# Designing a minibinder against ribosomal RNA large subunit methyltransferase H

A helical phenylalanine, flanked by leucines and a methionine and ringed by polar residues, marks this site on ribosomal RNA large subunit methyltransferase H. The binder is a helical protein of 67 residues. However reasonable they look, all structures and binding effects here are computed, not measured.

Target sequence: MNIKLIAIGKTDNKNLQTLIDDYTKRLSFYIKFDLEIIADIKNVKNLSETQQKEKEGELILSKITPTDQLILLDENGKTFSSVAFSDQLQKKMNSGIKTLVFVIGGPYGFSDDVYKKTFGKISLSQMTFSHQMVRLFFIEQLYRGFTILKNEPYHHQ

Starting binder: MEEFFEFVEGRRSKEMRELVELLEKLAKKFFSEEEAEYIYEMFENMSSEQQESFLKVLEDELKEKQQ

In silico complex, binder last:
């Protein structure tokens, strides 16, 4: 199984990017992982919230195939402990999914079309932070989940 | 014995207090215990250099939020 994380907008904080790169490297030891950044839509000040969500949704859906399983990071999603999340990862790997795709939306959330395609929603309770910070938190959550599944120390010296 | 434990927690709690203060300012005052525990565990598992970088990220987020 491969994991892909789709996020909107480039990371423009070098300290944050360094942390994301470190945890991405740690995660890639356990599973094939790809972080795909969709460029910010320009002229967003002239768009309604619905129009922005629809344009972002089109770009998100263009990055997935019919056989991919799409999971949304959404404040209304399910919250998981690290152990419970590791169990979900194991279940997904056992199900024969080729690619599990997680998505962090833009500031207004997801379009109706994206919600129609999702297999589920998860919540990181820290989603009051910037969506760039949520990238770090989620990649670390994936890494922590795999250390639990492999019975390995969470700490990496 | 209790004084020794207070001393050890005091050193550790200095960096943790800075983290908590930054998080409260960023995420408003009402962290759930579970939310806070997740971030504390992540922070404790960082190297000293990564902890410094993470605190700088939180400081930058706070500056942007205040502007």
């Amino acid at each position: 199984m491969n994991i892909k994380l789709i996020a909107i907008g480039k990371t423009d904080n070098k300290n944050l990017q360094t942390l994301i790169d470190d945890y991405t490297k740690r995660l890639s030891f356990y599973i094939k992982f790809d972080l795909e950044i969709i460029a910010d839509i320009k002229n967003v000040k002239n768009l309604s919230e619905t129009q922005q969500k629809e344009k972002e949704g089109e770009l998100i859906l263009s990055k997935i195939t019919p056989t991919d399983q799409l999971i949304l990071l959404d404040e209304n999603g399910k919250t998981f402990s690290s152990v419970a999340f590791s169990d979900q990862l194991q279940k997904k790997m056992n199900s024969g999914i080729k690619t599990l795709v997680f998505v962090i939306g833009g500031p207004y959330g997801f379009s109706d079309d994206v919600y129609k395609k999702t297999f589920g929603k998860i919540s990181l309770s820290q989603m009051t932070f910037s969506h760039q910070m949520v990238r770090l938190f989620f990649i670390e959550q994936l890494y922590r989940g795999f250390t639990i599944l492999k019975n390995e120390p969470y700490h990496h010296q | 014995m209790e004084e020794f434990f207070e001393f050890v927690e005091g050193r550790r709690s200095k960096e943790m207090r800075e983290l908590v203060e930054l998080l409260e300012k960023l995420a408003k005052k009402f962290f759930s215990e579970e939310e806070a525990e997740y971030i504390y565990e992540m922070f404790e598992n960082m190297s000293s250099e990564q902890q410094e970088s993470f605190l700088k990220v939180l400081e930058d987020e706070l500056k942007e939020k205040q502007q």

That phenylalanine, target F137, meets Y38, I39 and M42 of binder helix 3 and F54 of helix 4. Nearby, binder F31 and E35 face the target loop running from S125 to S130. Each round changes the parent, meaning the best binder so far.

## Round 1

A27D + V57L + D60N leaves predicted affinity about level. In helix 2, D27 grazes target T128. In helix 4, the longer L57 reaches target N13, while N60 loses the aspartate's hydrogen bond to it. These small shifts may cancel, and the parent stays.

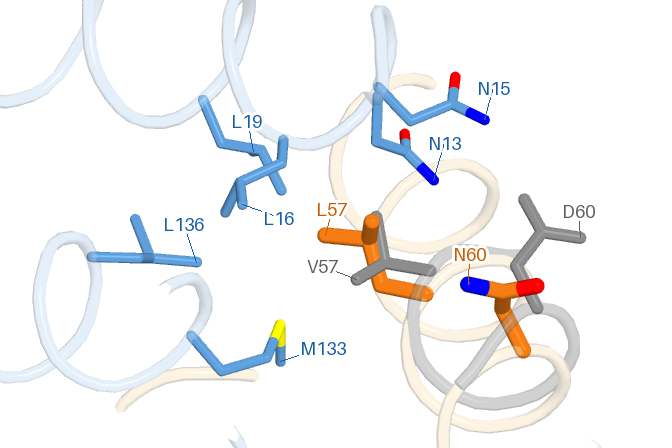
V57L + D60N near target N13, N15, L16 and M133, with old side chains gray, new ones orange and target residues blue. The close-ups each come from a single predicted structure, whose polar contacts are dashed; the text goes by what most predictions agree on, which may be fewer bonds.

## Round 2

F31D + L58E is predicted to weaken binding greatly. Loop residue F31 rests against target F129 in the parent, and L58 of helix 4 skims target F129 and M133. The variant cannot be placed reliably, plausibly because carboxylates are costly to bury beside these nonpolar side chains.

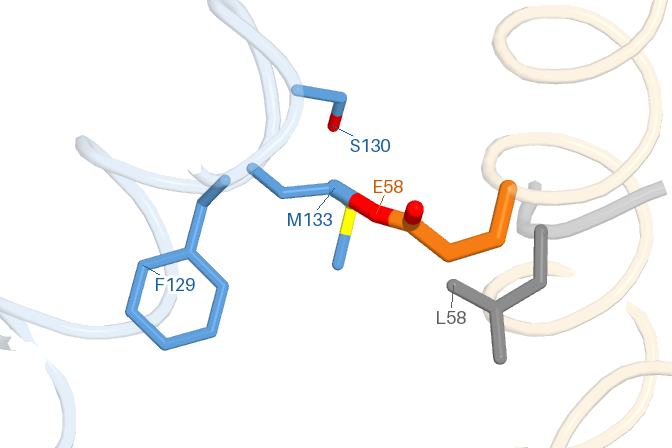
L58E beside target F129, S130 and M133.

## Round 3

With E35S + E61K, predicted affinity falls. S35 hydrogen-bonds to the backbone of target S125. In helix 4, K61 forms a salt bridge with target D12 but abandons the glutamate's hydrogen bond to S130 and contact with M133. The new ion pair may be a poor substitute.

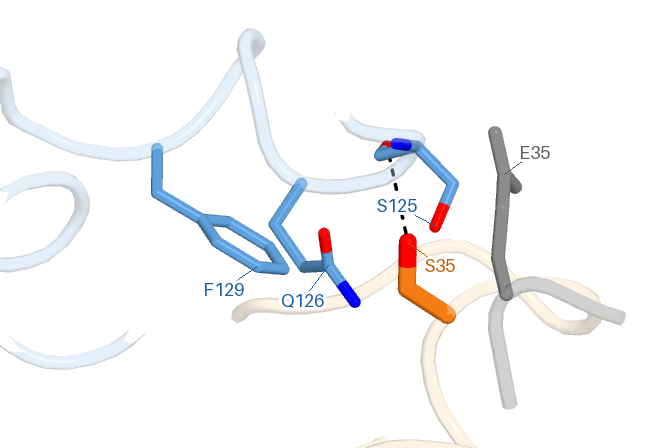
E35S beside target S125, Q126 and F129.

## Round 4

M42Q + F54M + E61G is predicted to bind far worse. The parent's M42 and F54 both cover target F137, while E61 bonds to target S130. No dependable complex emerges. A polar amide in the hydrophobic center and a helix-loosening glycine could both contribute.

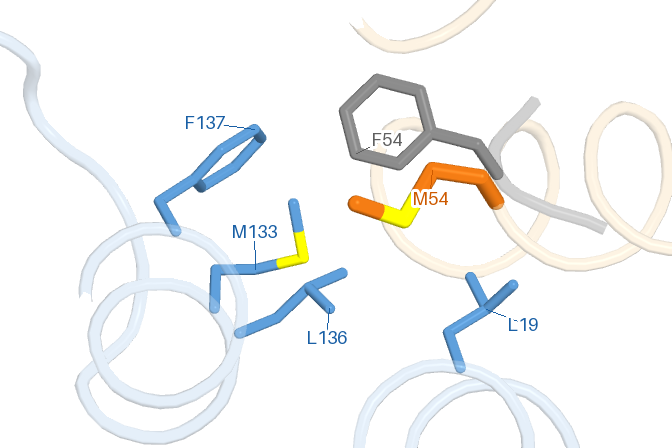
F54M among target L19, M133, L136 and F137.

## Round 5

Predicted affinity falls steeply with E35F + F54A + V57T, and the binding geometry is uncertain. In the parent, F54 covers target L19, L136 and F137, and V57 meets target N15, L16 and M133. A small alanine and a polar threonine probably leave this largely greasy surface poorly covered.

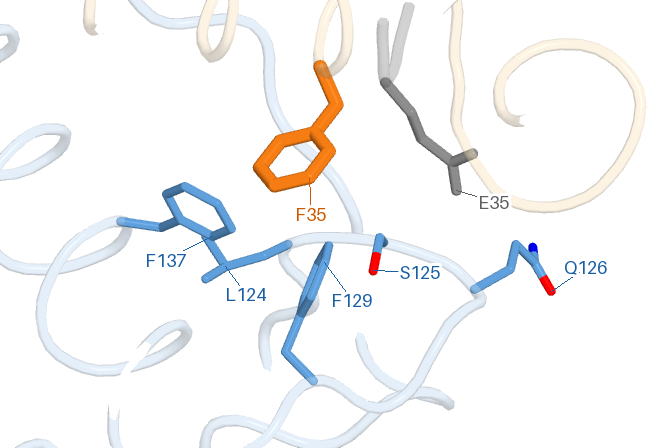
E35F near target S125, Q126 and F129.

## Round 6

L26F + V57L makes little difference to predicted binding. In helix 2, F26 loses the leucine's faint contact with target F129. L57 keeps target L16 and M133 but leaves N15, suggesting that either aliphatic side chain serves here. Neither change is kept.

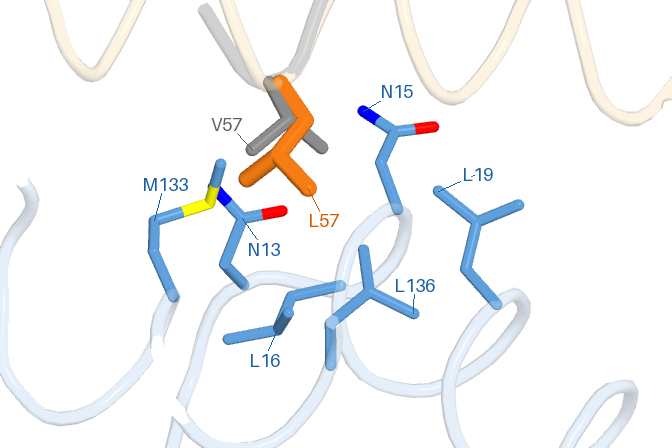
V57L near target N15, L16 and M133.

## Round 7

F54I + L58A + E61D is predicted to impair binding severely, and yields no trustworthy arrangement. All three changes shrink helix 4 side chains that face the patch around target M133 and F137, so the combined loss of bulk is a likely cause.

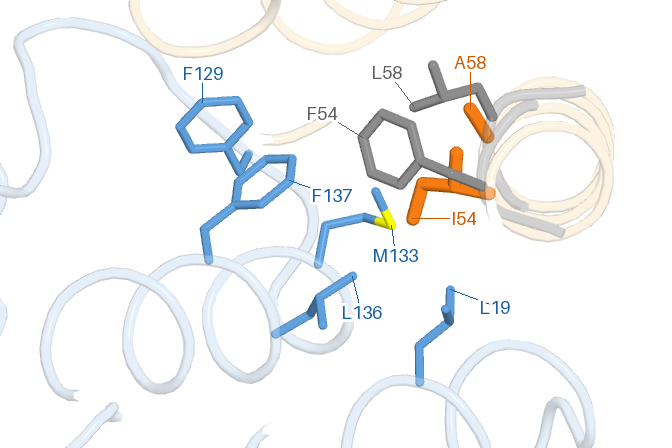
F54I + L58A facing target L19, F129, M133, L136 and F137.

## Round 8

E35H + E61N is predicted to bind worse. H35 still lies against target S125 and N61 against target M133, but the hydrogen bond to S130 disappears. Losing that bond, or either negative charge, may explain the decline.

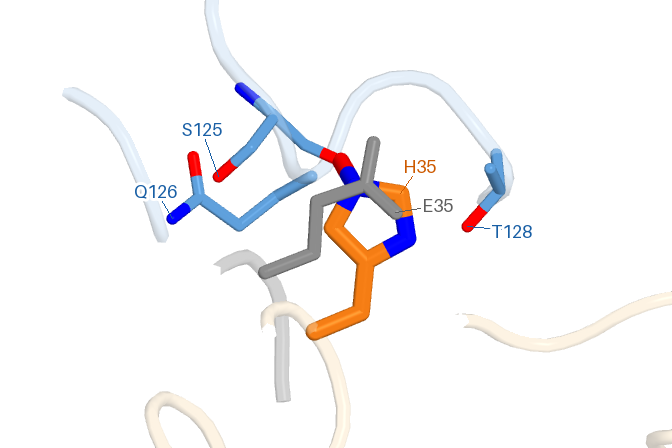
E35H beside target S125, Q126 and T128.

## Round 9

Predicted affinity holds steady with Q50M + V57L + E61D, and the parent stays. In helix 4, M50 trades hydrogen bonds to target D22 and R26 for packing along T18, L19 and D22. L57 and D61 both touch target M133. D61 lacks the bond to target S130, so that bond appears dispensable here, where the charge is retained.

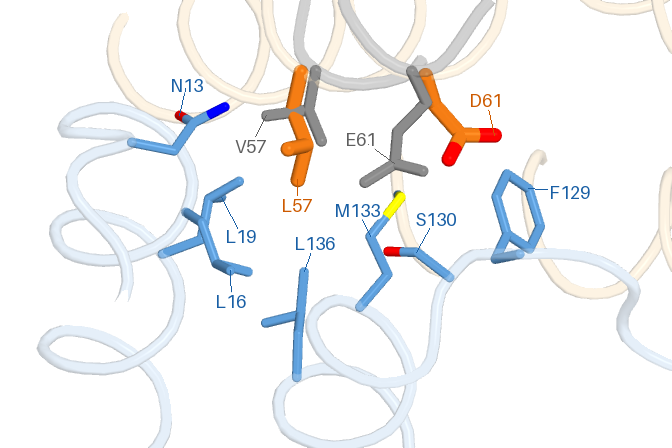
V57L + E61D near target L16, S130 and M133.

## Round 10

E35Q + N45I + Q50W is predicted to weaken binding. Q35 gains hydrogen bonds to target T128 and the S125 backbone. However, I45 in helix 3 loses the bond to target H155, W50 loses those to target D22 and R26, and binder Y38 loses its bond to the F137 backbone. These polar losses seem to outweigh the gains.

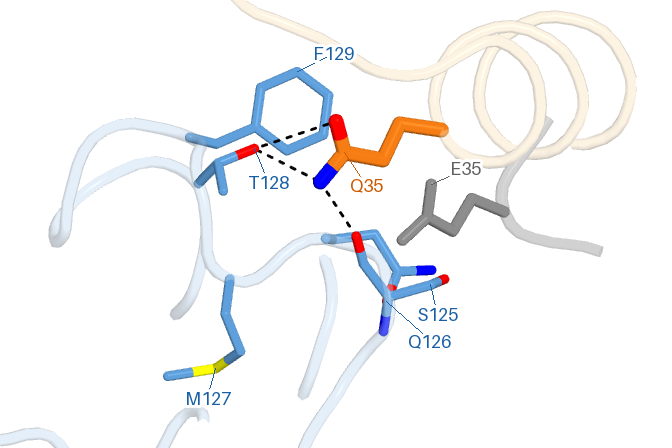
E35Q along the target loop from S125 to F129.

## Round 11

L26K + F54L is predicted to bind about as well as the parent, which is retained. K26 makes no lasting contact. L54 keeps target L19 but no longer reaches L136 or F137, while binder M46 picks up target Y23. An aromatic ring at 54 thus appears optional.

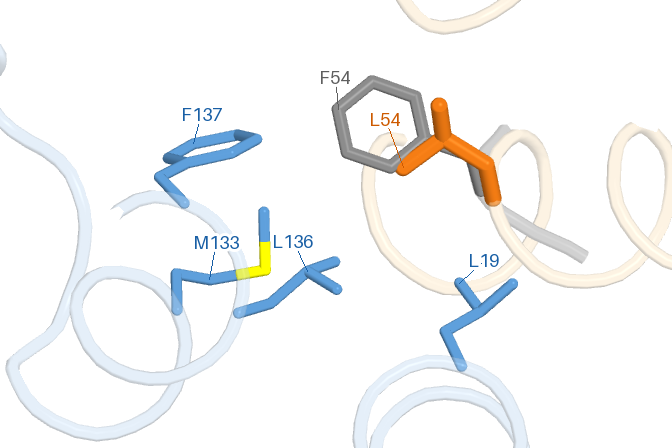
F54L among target L19, M133, L136 and F137.

## Round 12

E35R + K56R has no clear effect on predicted affinity and is dropped. R35 hydrogen-bonds to the backbone of target S125, and R56 in helix 4 only brushes target N15, as the lysine does. Position 35 apparently tolerates a charge reversal.

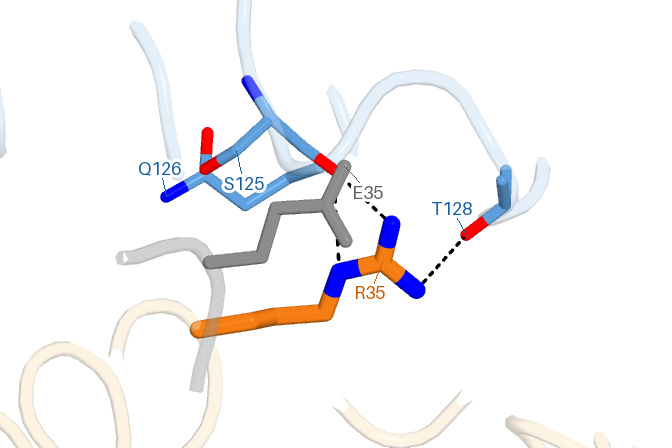
E35R beside target S125, Q126 and T128.

## Round 13

With E35S + S53N, predicted binding is essentially unchanged, so the parent stands. S35 bonds to both the backbone and side chain of target S125, and N53 in helix 4 touches target N15 as well as L19. Tolerance of E35S here points to E61K as the likelier liability in round 3.

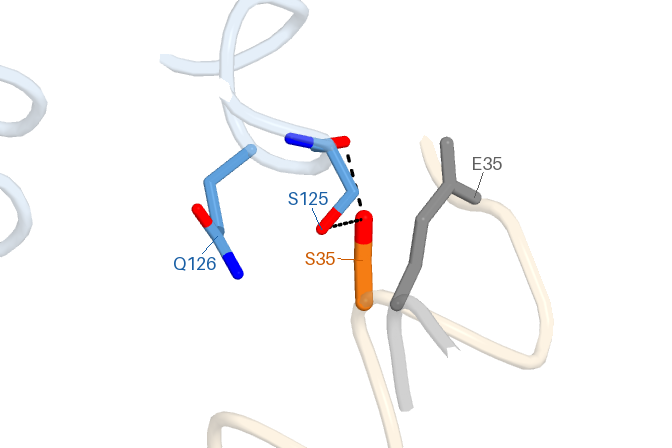
E35S beside target S125 and Q126.

## Round 14

With F31Y + E35D, predicted affinity rises, and this design becomes the parent. Y31 preserves the aromatic contact with target F129, while D35 adds a hydrogen bond to target S125. The shorter, less flexible acid may suit that hydroxyl, but S35 also bonds there without benefit, and neither change is tested alone.

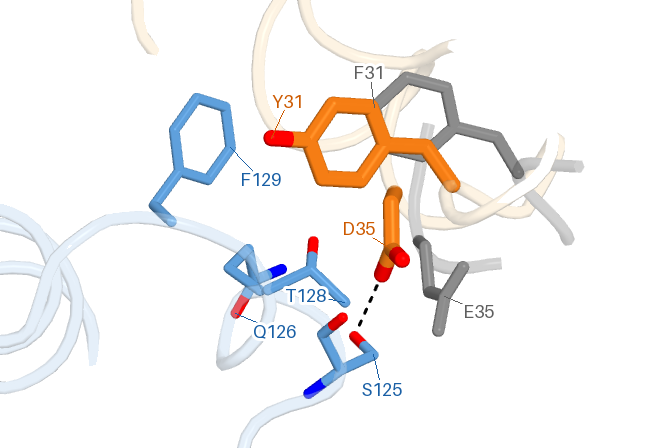
F31Y + E35D against target S125, Q126, T128 and F129.

## Round 15

F30L + Y38W leaves predicted affinity near that of the new parent and is not kept. In helix 2, residue 30 shifts from target T128 to M127. W38 retains target F137 and Q141 but loses the tyrosine's hydrogen bond to E140. Its new backbone bond to target R144 may partly compensate.

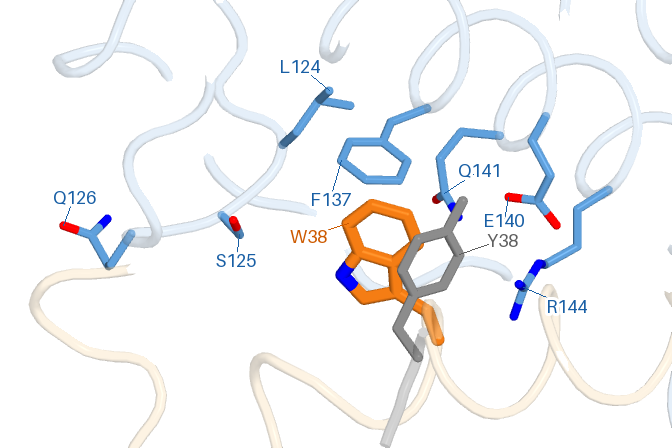
Y38W near target F137, E140, Q141 and R144.

## Round 16

L23F + F54W + K56Q is predicted to impair binding. F23 in helix 2 loses a glancing contact with target F129, and Q56 stays against target N15. W54 keeps the phenylalanine's partners and adds target M133, while binder Y38 leaves target Q141. The contacts do not explain the decline well, though crowding by the larger rings is possible.

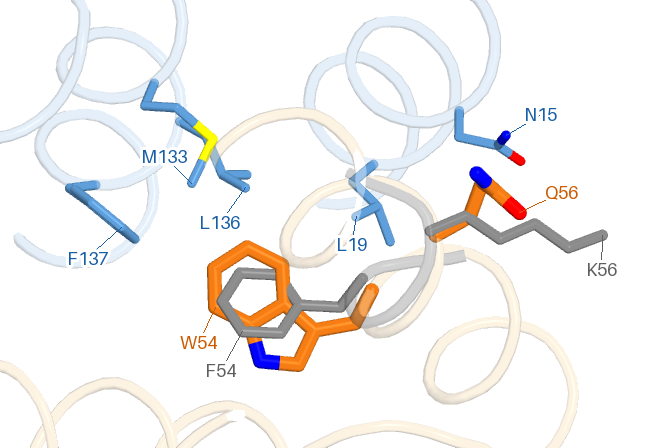
F54W + K56Q near target N15, L19, M133, L136 and F137.

## Round 17

N45R + F54M + D60A is predicted to strengthen binding, and all three changes carry forward. R45 bonds to the backbone of target Y154 and reaches H156, despite approaching the like charge of R144. Flexible M54 retains target L19 and F137, while binder M42 takes over L136 and adds Y23. A60 gives up the bond to target N13.

Arginine's reach and the repacked center may both help. F54M alone now seems unlikely to explain round 4.

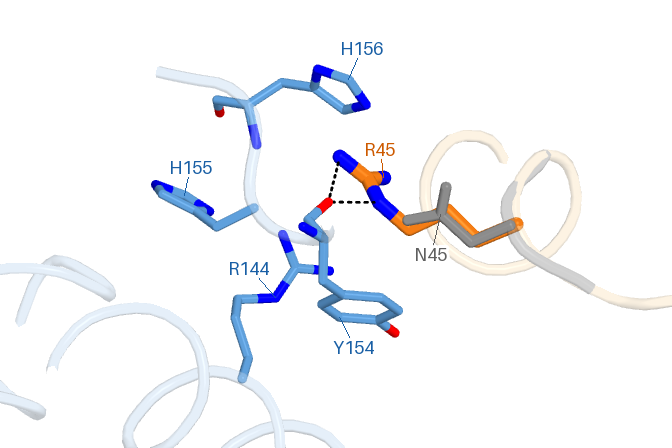
N45R beside target R144, Y154, H155 and H156.

## Round 18

Y31V + E41Y + M54V is predicted to bind much worse. V31 keeps target F129 but loses T128. In helix 3, Y41 exchanges a salt bridge with target R144 for a light touch on H156. The short V54 no longer reaches target F137. Any of these losses could matter.

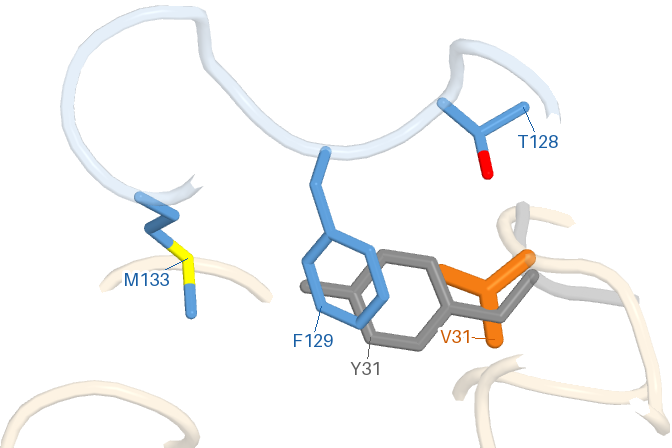
Y31V near target T128, F129 and M133.

## Round 19

Predicted affinity falls with F30I + Y31F + Y38F. I30 keeps its backbone bond to target T128, but F31 loses contact with that residue. F38 still packs against target F137, yet without a hydroxyl it cannot bond to E140 or the F137 backbone. The missing tyrosine hydroxyls are a reasonable explanation.

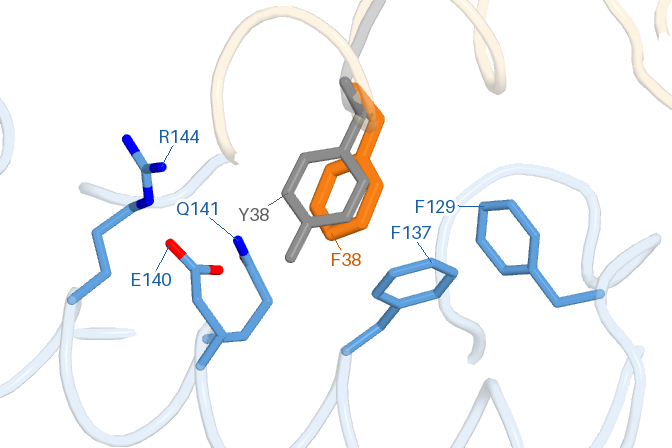
Y38F among target F129, F137, E140 and Q141.

## The final design

The best design comes from round 17. It carries F31Y + E35D + N45R + F54M + D60A and is predicted to bind far better than the start, with a confidently modelled interface.

Final binder: MEEFFEFVEGRRSKEMRELVELLEKLAKKFYSEEDAEYIYEMFERMSSEQQESMLKVLEAELKEKQQ

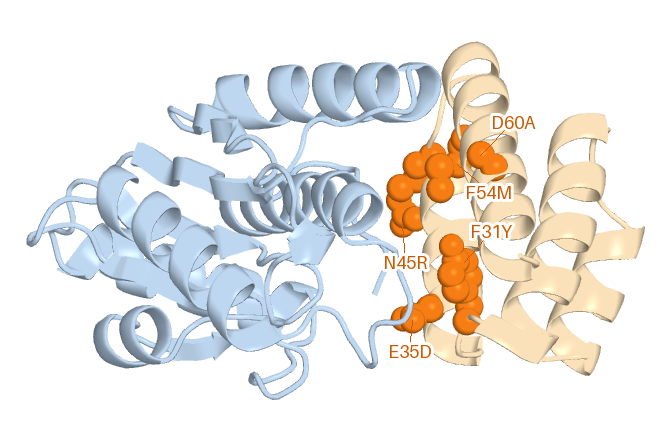
The final complex, with the target pale blue, the binder pale orange and side chains that differ from the start as orange spheres.

## What this target wants

The predictions favor a hydrophobic center: binder I39, M42 and M54 around target F137, and valine or leucine at 57 against target L16 and M133. Position 54 accommodates methionine, phenylalanine or leucine, whereas alanine, valine, isoleucine and tryptophan appear only in designs predicted to bind worse.

At the rim, they favor tyrosine at 31 against target T128 and F129, aspartate at 35 for target S125, and tyrosine or tryptophan at 38 over target F137. The favored design also pairs binder E41 with target R144, R45 with target Y154 and H156, and Q50 with target D22 and R26, and keeps an acid at 61.

They argue against acids at 31 and 58, a polar residue at 42, and shrinking several helix 4 side chains at once. Because the changes come in groups, each of these preferences remains an inference.